# Editing an antibody against a BP74 N-terminal domain-containing protein

The target is a BP74 N-terminal domain-containing protein from Pseudomonadota.

Target sequence: MTENAYFAFWQASPDGIVNTFFFKLTDPAKIAEARAILADTSLIRRHVHGTIRQSRVAYNPNWSFHIDPESVGFFERQIEVCDANMAHIDSRLDEVGGSFLPRSFWCPWSSAIAAEVTHLVEPETEKLKI

Starting antibody Fv, numbered sequentially along each chain: VH: QVQLVQSGAEVKKPGASVKVSCKASGYTFTEYVINWVRQAPGQGLEWMGWIIIEFDVTDYAQKVQGRVTMTADTSTSTAYMDLRSLRSDDTAVYYCARQDTSRDGSGIDVWGQGTTVTVSS VL: DIVMTQTPLSLSVTPGQPASISCKSSQSLVNYKGRTKLYWYLQKPGQPPQLLIYEVSNRFSGVPDRFSGSGSGTDFTLKISRVEAEDVGIYYCMQILESPYTFGQGTKVEIK

Predicted complex (target, then binder):
Amino acid sequence: MTENAYFAFWQASPDGIVNTFFFKLTDPAKIAEARAILADTSLIRRHVHGTIRQSRVAYNPNWSFHIDPESVGFFERQIEVCDANMAHIDSRLDEVGGSFLPRSFWCPWSSAIAAEVTHLVEPETEKLKI
Amino acid sequence: QVQLVQSGAEVKKPGASVKVSCKASGYTFTEYVINWVRQAPGQGLEWMGWIIIEFDVTDYAQKVQGRVTMTADTSTSTAYMDLRSLRSDDTAVYYCARQDTSRDGSGIDVWGQGTTVTVSS
Amino acid sequence: DIVMTQTPLSLSVTPGQPASISCKSSQSLVNYKGRTKLYWYLQKPGQPPQLLIYEVSNRFSGVPDRFSGSGSGTDFTLKISRVEAEDVGIYYCMQILESPYTFGQGTKVEIK
């Protein structure tokens, strides 16, 4: 049985504020990878990358954009050219995919996958509950 | 020793393509970005694009968008720049250059020796 | 695109005398973490460019201490306290804040 799964990652900003971002996975292999990382079977590749889509989704209510579920991956090493803070992205969303975050590719190195939240998402609406 | 070694000079006719190679050694190839920069005779430096090796993600300068493809082969630690539909104003020395994108990195710190591409009829 | 403007475009310097090169950007080069993505390169005759200064003021490994960089925001300066024969070439400022990366026009430094 193939089901969607939903996860959270945290991102620390330079001023010490920690923000939460929710993302969806549709690929069974990526879902298994996320769960393995959360189970502490591998402490590397805890950072989350993907392609930004400039629309709001119900499972990521804090932000006006989301990550394409099919583009999500995990990484270990800092790559500054795609690194950005999620609040900064939200404030410059109309620039994403041009000079800011070319190809809409985002690799927030200060991010860390934090939890699975599949049990908090309504299957019919994909709305994140509490 | 960190080093980028490029393929040799090319002479091409308008409308042809050229593929320049850039062989990396002395460091972990996938940890860096590779930039391509060109310099027409007697002119300044012009950025052409980069490739994030780890993610296989590229970005190209508008002037060459649609005519350029940047790739990498991680098994040989080699980056490539393929420029198509060549014009006489593509005559230049083409450089590859690695970029240290870590938080304390020095930016674009190591350059290849350059590859002269001459486009003439 | 961020435009980088260098002045002067050419400099003729008596050996042992100082030189100063200005670079202005069309917008702030400070990223969201407070780092300024301004870099200086020297291209000696017949050679590829070589990094001198990264992030405004940090000398790259092996660069003599007669080279110094300063500035903030949009206004930057490279100084050579005592120009030597080996310093001849074209100096470029460069930004890597945002794509496309852009260079200044270059400043040719020659010995009188």

All structures and binding effects here are computed predictions, not laboratory measurements.

## 1. Light p.Tyr32Arg

Think of light p.Tyr32Arg as a large downgrade to predicted binding relative to the starting design, our initial reference. In CDR-L1, light Tyr32 lies against target Pro14, Asp83, Ala84, Asn85 and His88, and hydrogen bonds to Asp83. Arginine could in principle pair with that aspartate, but the mutant has no reliable bound structure. A flexible, charged chain probably cannot replace the ring's broad surface.

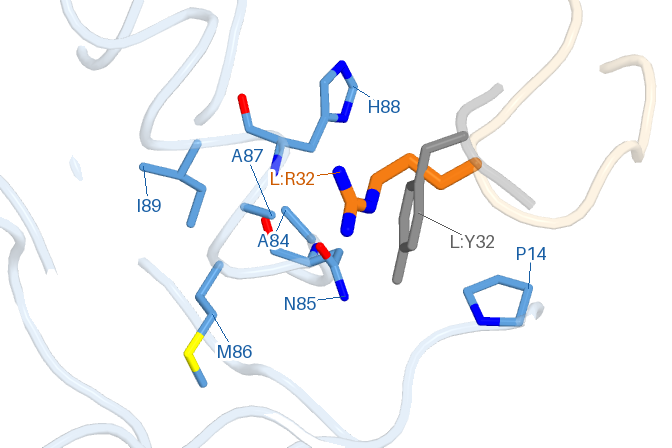
Light p.Tyr32Arg overlaid on the reference pose, with the old side chain gray, the new one orange, and target residues including Pro14, Asn85 and His88 blue. Throughout, dashed lines are the polar contacts of just the one model drawn; the text counts only contacts that most of the models share.

## 2. Heavy p.Thr58Ile

Heavy p.Thr58Ile is likely a wash for predicted binding, and the reference stays. Heavy Thr58, in CDR-H2, hydrogen bonds to target Arg103, whereas isoleucine only grazes it. Heavy Phe55 also loses contact with target Cys82. The threonine's hydrogen bonds appear to contribute little.

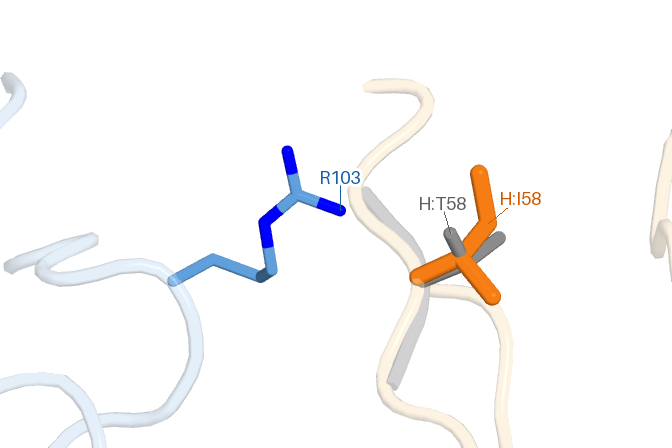
Heavy p.Thr58Ile beside target Arg103.

## 3. Heavy p.Phe55His

The short version for heavy p.Phe55His: much worse predicted binding. Heavy Phe55, in CDR-H2, nestles into a largely hydrophobic patch formed by target His49, Phe75, Ile79, Cys82, Phe105 and Cys107. With histidine, the antibody cannot be placed with confidence. Its smaller, more polar ring is presumably a poor match for that surface.

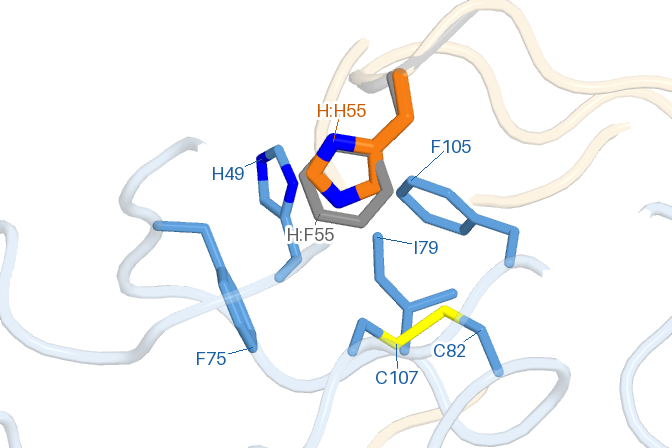
Heavy p.Phe55His among target His49, Phe75, Ile79 and Phe105.

## 4. Heavy p.Phe55Gly

Given heavy p.Phe55Gly, the model would expect sharply diminished binding. Glycine removes the side chain that meets target Phe75, Phe105 and their neighbors, and no dependable complex emerges. The likely cost is lost hydrophobic contact, perhaps compounded by a floppier loop.

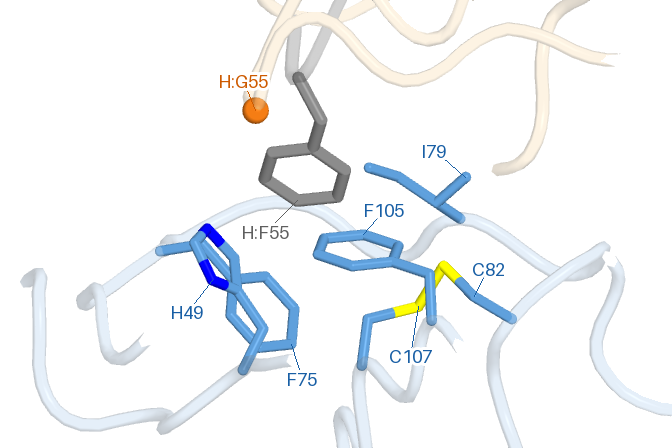
Heavy p.Phe55Gly with target Phe75, Cys82, Phe105 and Cys107.

## 5. Heavy p.Val57Tyr

According to the prediction, the heavy p.Val57Tyr mutant binds worse than the reference. The compact CDR-H2 valine rests against target Arg103 and Phe105. Tyrosine may be too bulky for this spot, though the mutant's placement is too uncertain to confirm a clash.

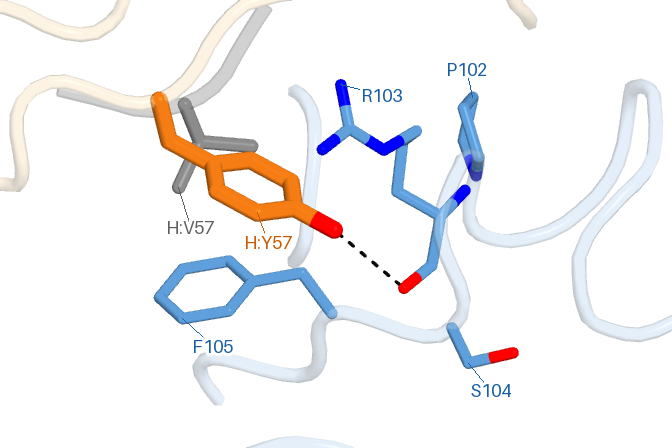
Heavy p.Val57Tyr near target Pro102, Arg103 and Phe105.

## 6. Light p.Tyr32Asn

Light p.Tyr32Asn is expected to lower affinity for the target. Asparagine merely brushes target His88, giving up tyrosine's broad packing and its hydrogen bond to target Asp83. Elsewhere, heavy Asp100 gains a salt bridge to target Arg77, but light Glu98 loses its bridge to target Arg92, and heavy Ile52 parts from target Cys82. Together with the arginine mutant, this suggests that polar groups alone cannot stand in for the ring.

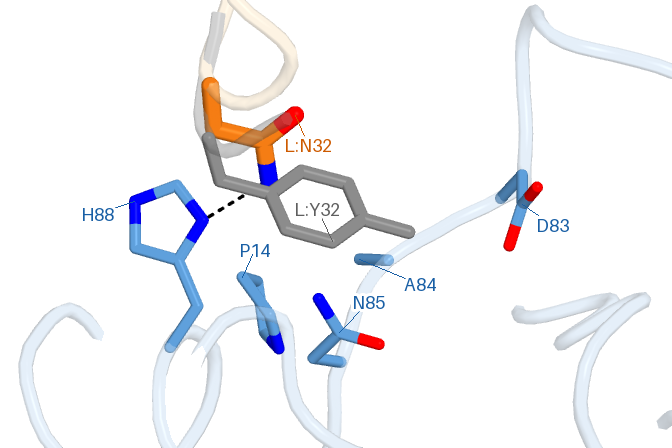
Light p.Tyr32Asn with target Pro14, Asp83 and His88.

## 7. Heavy p.Phe55Leu

Think of heavy p.Phe55Leu as a severe downgrade to computed binding. Leucine is hydrophobic, like the phenylalanine it replaces, yet it yields no convincing bound arrangement. The patch around target Phe75 and Phe105 seems to select for shape too, favoring a broad, flat ring over a branched chain.

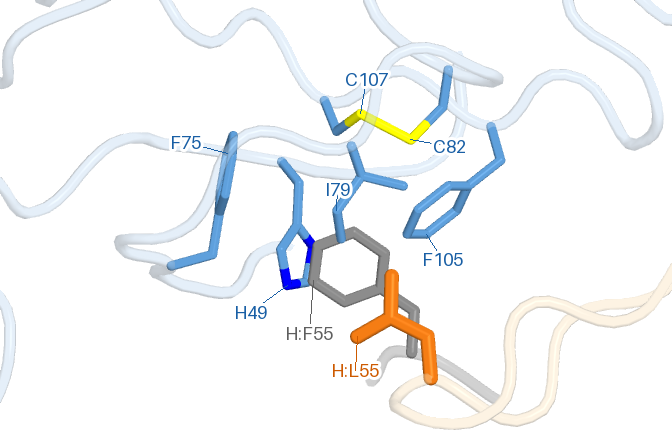
Heavy p.Phe55Leu with target Phe75, Ile79 and Phe105.

## 8. Heavy p.Val33Trp

Heavy p.Val33Trp is predicted to be a major setback. In CDR-H1, heavy Val33 makes only glancing contact with target Ile79 and Val81, but light contact need not mean spare room. The mutant has no trustworthy docked structure, possibly because tryptophan crowds a target loop that neighboring heavy-chain residues already hold.

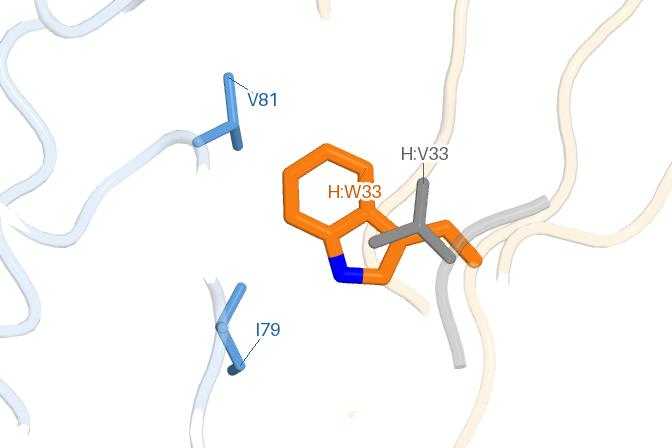
Heavy p.Val33Trp beside target Ile79 and Val81.

## 9. Heavy p.Thr101Asp

The short version for heavy p.Thr101Asp: better predicted binding, so this mutant becomes the reference. In CDR-H3, heavy Thr101 touches target Ile79 and Glu80 and shares a backbone-to-backbone hydrogen bond with Glu80. Aspartate keeps all this and adds hydrogen bonds to the backbone of target Glu80 and Val81.

The edit also puts a negative charge near target Glu80, which would normally be unwelcome. Carboxylates are good partners for backbone NH groups, however, and the new bonds plausibly outweigh the repulsion.

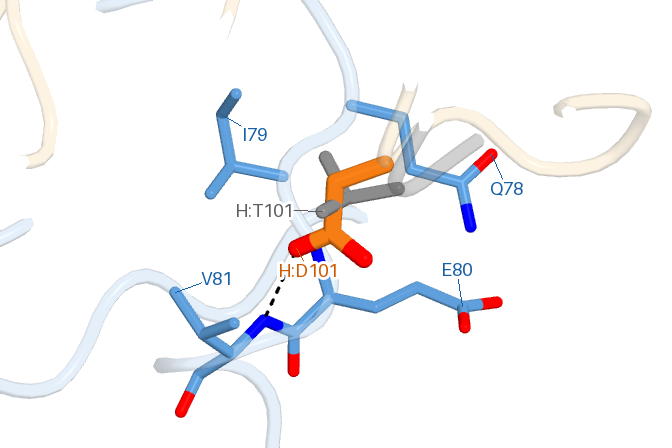
Heavy p.Thr101Asp alongside target Ile79, Glu80 and Val81.

## 10. Heavy p.Thr58Trp

Given heavy p.Thr58Trp, the model would expect improved binding, and the edit joins heavy Asp101 in the reference. In the previous reference's structure, heavy Thr58 hardly reaches target Arg103, while tryptophan lies against it. A broad indole suits arginine's flat, charged end and may supply contact that neither threonine nor isoleucine can.

Other shifts could contribute: light Tyr32 settles against target Asp83, and heavy Asp101's charge is no longer close to target Glu80.

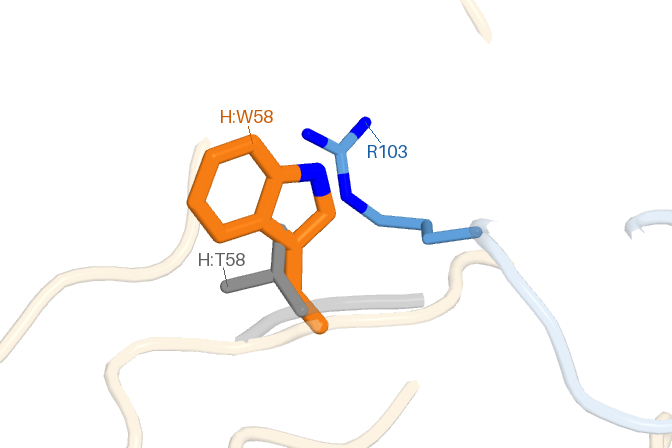
Heavy p.Thr58Trp beside target Arg103.

## 11. Heavy p.Phe55Tyr

According to the prediction, the heavy p.Phe55Tyr mutant binds about as well as the reference, which keeps phenylalanine. Tyrosine retains contact with target His49 and Phe105 but loses Phe75, Ile79 and Cys82. Heavy Val33 and Val57 pick up target Ile79 and Arg103, respectively, while heavy Asp101 loses some hydrogen bonding and nears target Glu80's charge again.

These shifts do not clearly explain the tie. Set against histidine, glycine and leucine, though, the result suggests that the six-membered aromatic ring is what matters.

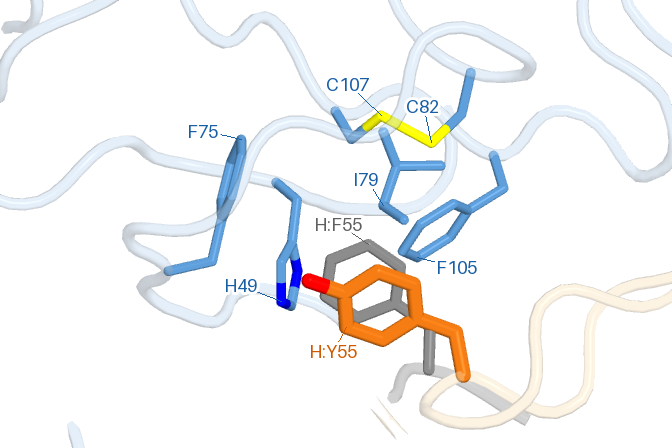
Heavy p.Phe55Tyr among target His49, Phe75 and Phe105.

## 12. Heavy p.Asp101Leu

Heavy p.Asp101Leu is expected to lower affinity drastically. Leucine branches much like aspartate, but its side chain cannot hydrogen bond to the backbone of target Glu80 and Val81. The mutant's binding mode is unresolved, but covering those polar groups without offering them a partner would probably be costly.

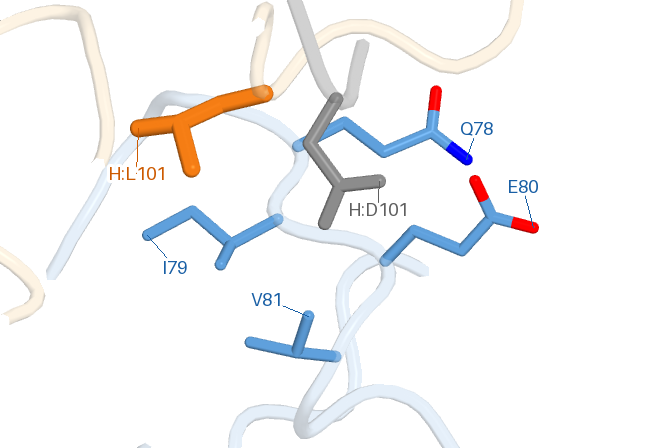
Heavy p.Asp101Leu near target Ile79, Glu80 and Val81.

## 13. Heavy p.Asp101Phe

Think of heavy p.Asp101Phe as a steep downgrade to modelled binding. Phenylalanine leans on target Gln78 and Ile79, and heavy Val57 gains contact with target Arg103. However, this position's hydrogen bonds to target Glu80 and Val81 disappear, including the backbone pairing that threonine also makes. New packing apparently cannot compensate.

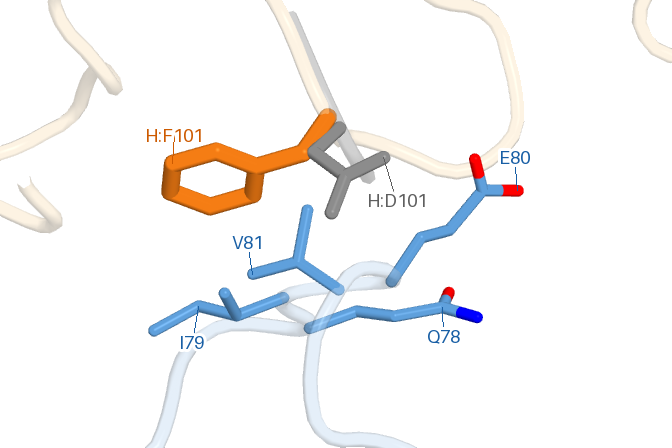
Heavy p.Asp101Phe with target Gln78, Ile79, Glu80 and Val81.

## 14. Heavy p.Glu31Asp

Heavy p.Glu31Asp is likely a wash in predicted affinity and is not carried forward. At this CDR-H1 position, both acids touch target Arg77 and form a salt bridge with it. The flexible arginine can presumably accommodate either length.

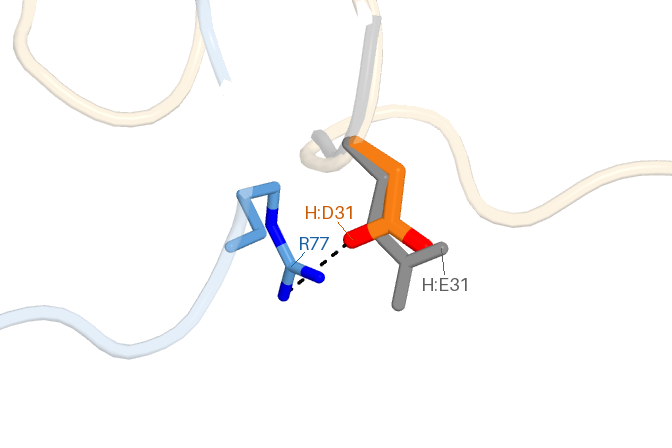
Heavy p.Glu31Asp beside target Arg77.

## 15. Light p.Lys33Tyr

The short version for light p.Lys33Tyr: better computed binding, and the edit enters the reference. In CDR-L1, light Lys33 forms a salt bridge with target Asp83 and touches target Trp109. Tyrosine instead rests against target Pro14 and Asp83 and hydrogen bonds to the latter. Combining ring packing with a polar bond may be worth more here than a salt bridge from a mobile lysine.

The surroundings shift too. Light Tyr32 relinquishes target Asp83 and Ala84, heavy Glu31 gains a backbone hydrogen bond to target Arg77, and heavy Val33 meets target Ile79. Heavy Asp101's charge again sits near target Glu80.

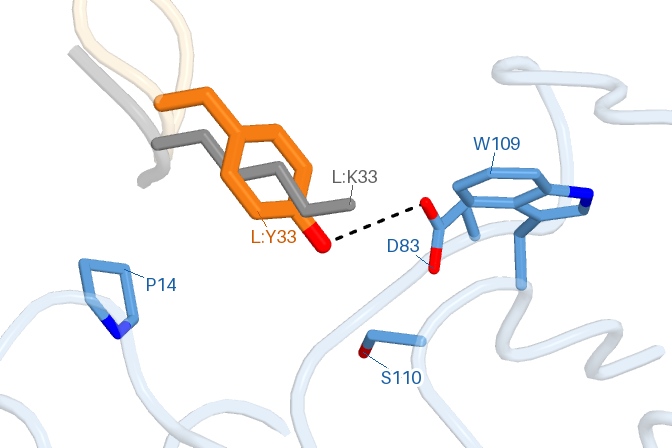
Light p.Lys33Tyr with target Pro14, Asp83 and Trp109.

## 16. Heavy p.Ile53Pro

Given heavy p.Ile53Pro, the model would expect essentially unaltered binding, so the reference stands. Neither residue makes lasting contact with the target from this CDR-H2 position, which may explain the tolerance. Heavy Ile52, heavy Phe55 and light Tyr33 lose packing against target Cys82, Cys107 and Asp83, respectively, at no evident cost.

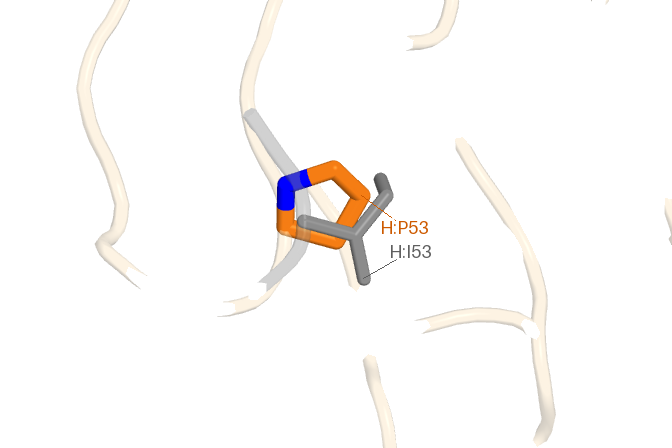
Heavy p.Ile53Pro, with no target residue near enough to show.

## The final design

The best design overall carries heavy p.Thr101Asp, heavy p.Thr58Trp and light p.Lys33Tyr. It is predicted to bind far better than the starting antibody, through a confidently modelled interface.

Final sequence: VH: QVQLVQSGAEVKKPGASVKVSCKASGYTFTEYVINWVRQAPGQGLEWMGWIIIEFDVWDYAQKVQGRVTMTADTSTSTAYMDLRSLRSDDTAVYYCARQDDSRDGSGIDVWGQGTTVTVSS VL: DIVMTQTPLSLSVTPGQPASISCKSSQSLVNYYGRTKLYWYLQKPGQPPQLLIYEVSNRFSGVPDRFSGSGSGTDFTLKISRVEAEDVGIYYCMQILESPYTFGQGTKVEIK

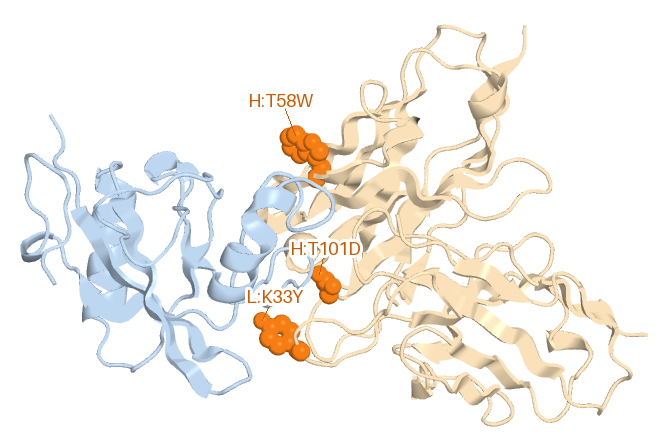
The final complex, with the target pale blue, the antibody pale orange and the edited side chains as orange spheres.

## What this target wants

The predictions favor a six-membered aromatic ring at heavy 55, facing the hydrophobic patch around target Phe105. Phenylalanine and tyrosine both serve, while histidine, leucine and glycine fare far worse. At heavy 101 they favor aspartate, which hydrogen bonds to the backbone of target Glu80 and Val81. Avoid leucine and phenylalanine there.

Aromatic side chains are also preferred at heavy 58, where tryptophan meets target Arg103, and at light 32 and 33, where tyrosines cover the surface around target Pro14, Asp83 and His88. Avoid trading light Tyr32 for arginine or asparagine. Heavy 33 and 57 look best kept compact, since the large rings tried there lower predicted binding, and either acid suits heavy 31 opposite target Arg77.

Heavy Trp50 and Ile52 against target Val81, and the salt bridge from light Lys37 to target Glu80, also support the modelled interface, although no mutant tests them.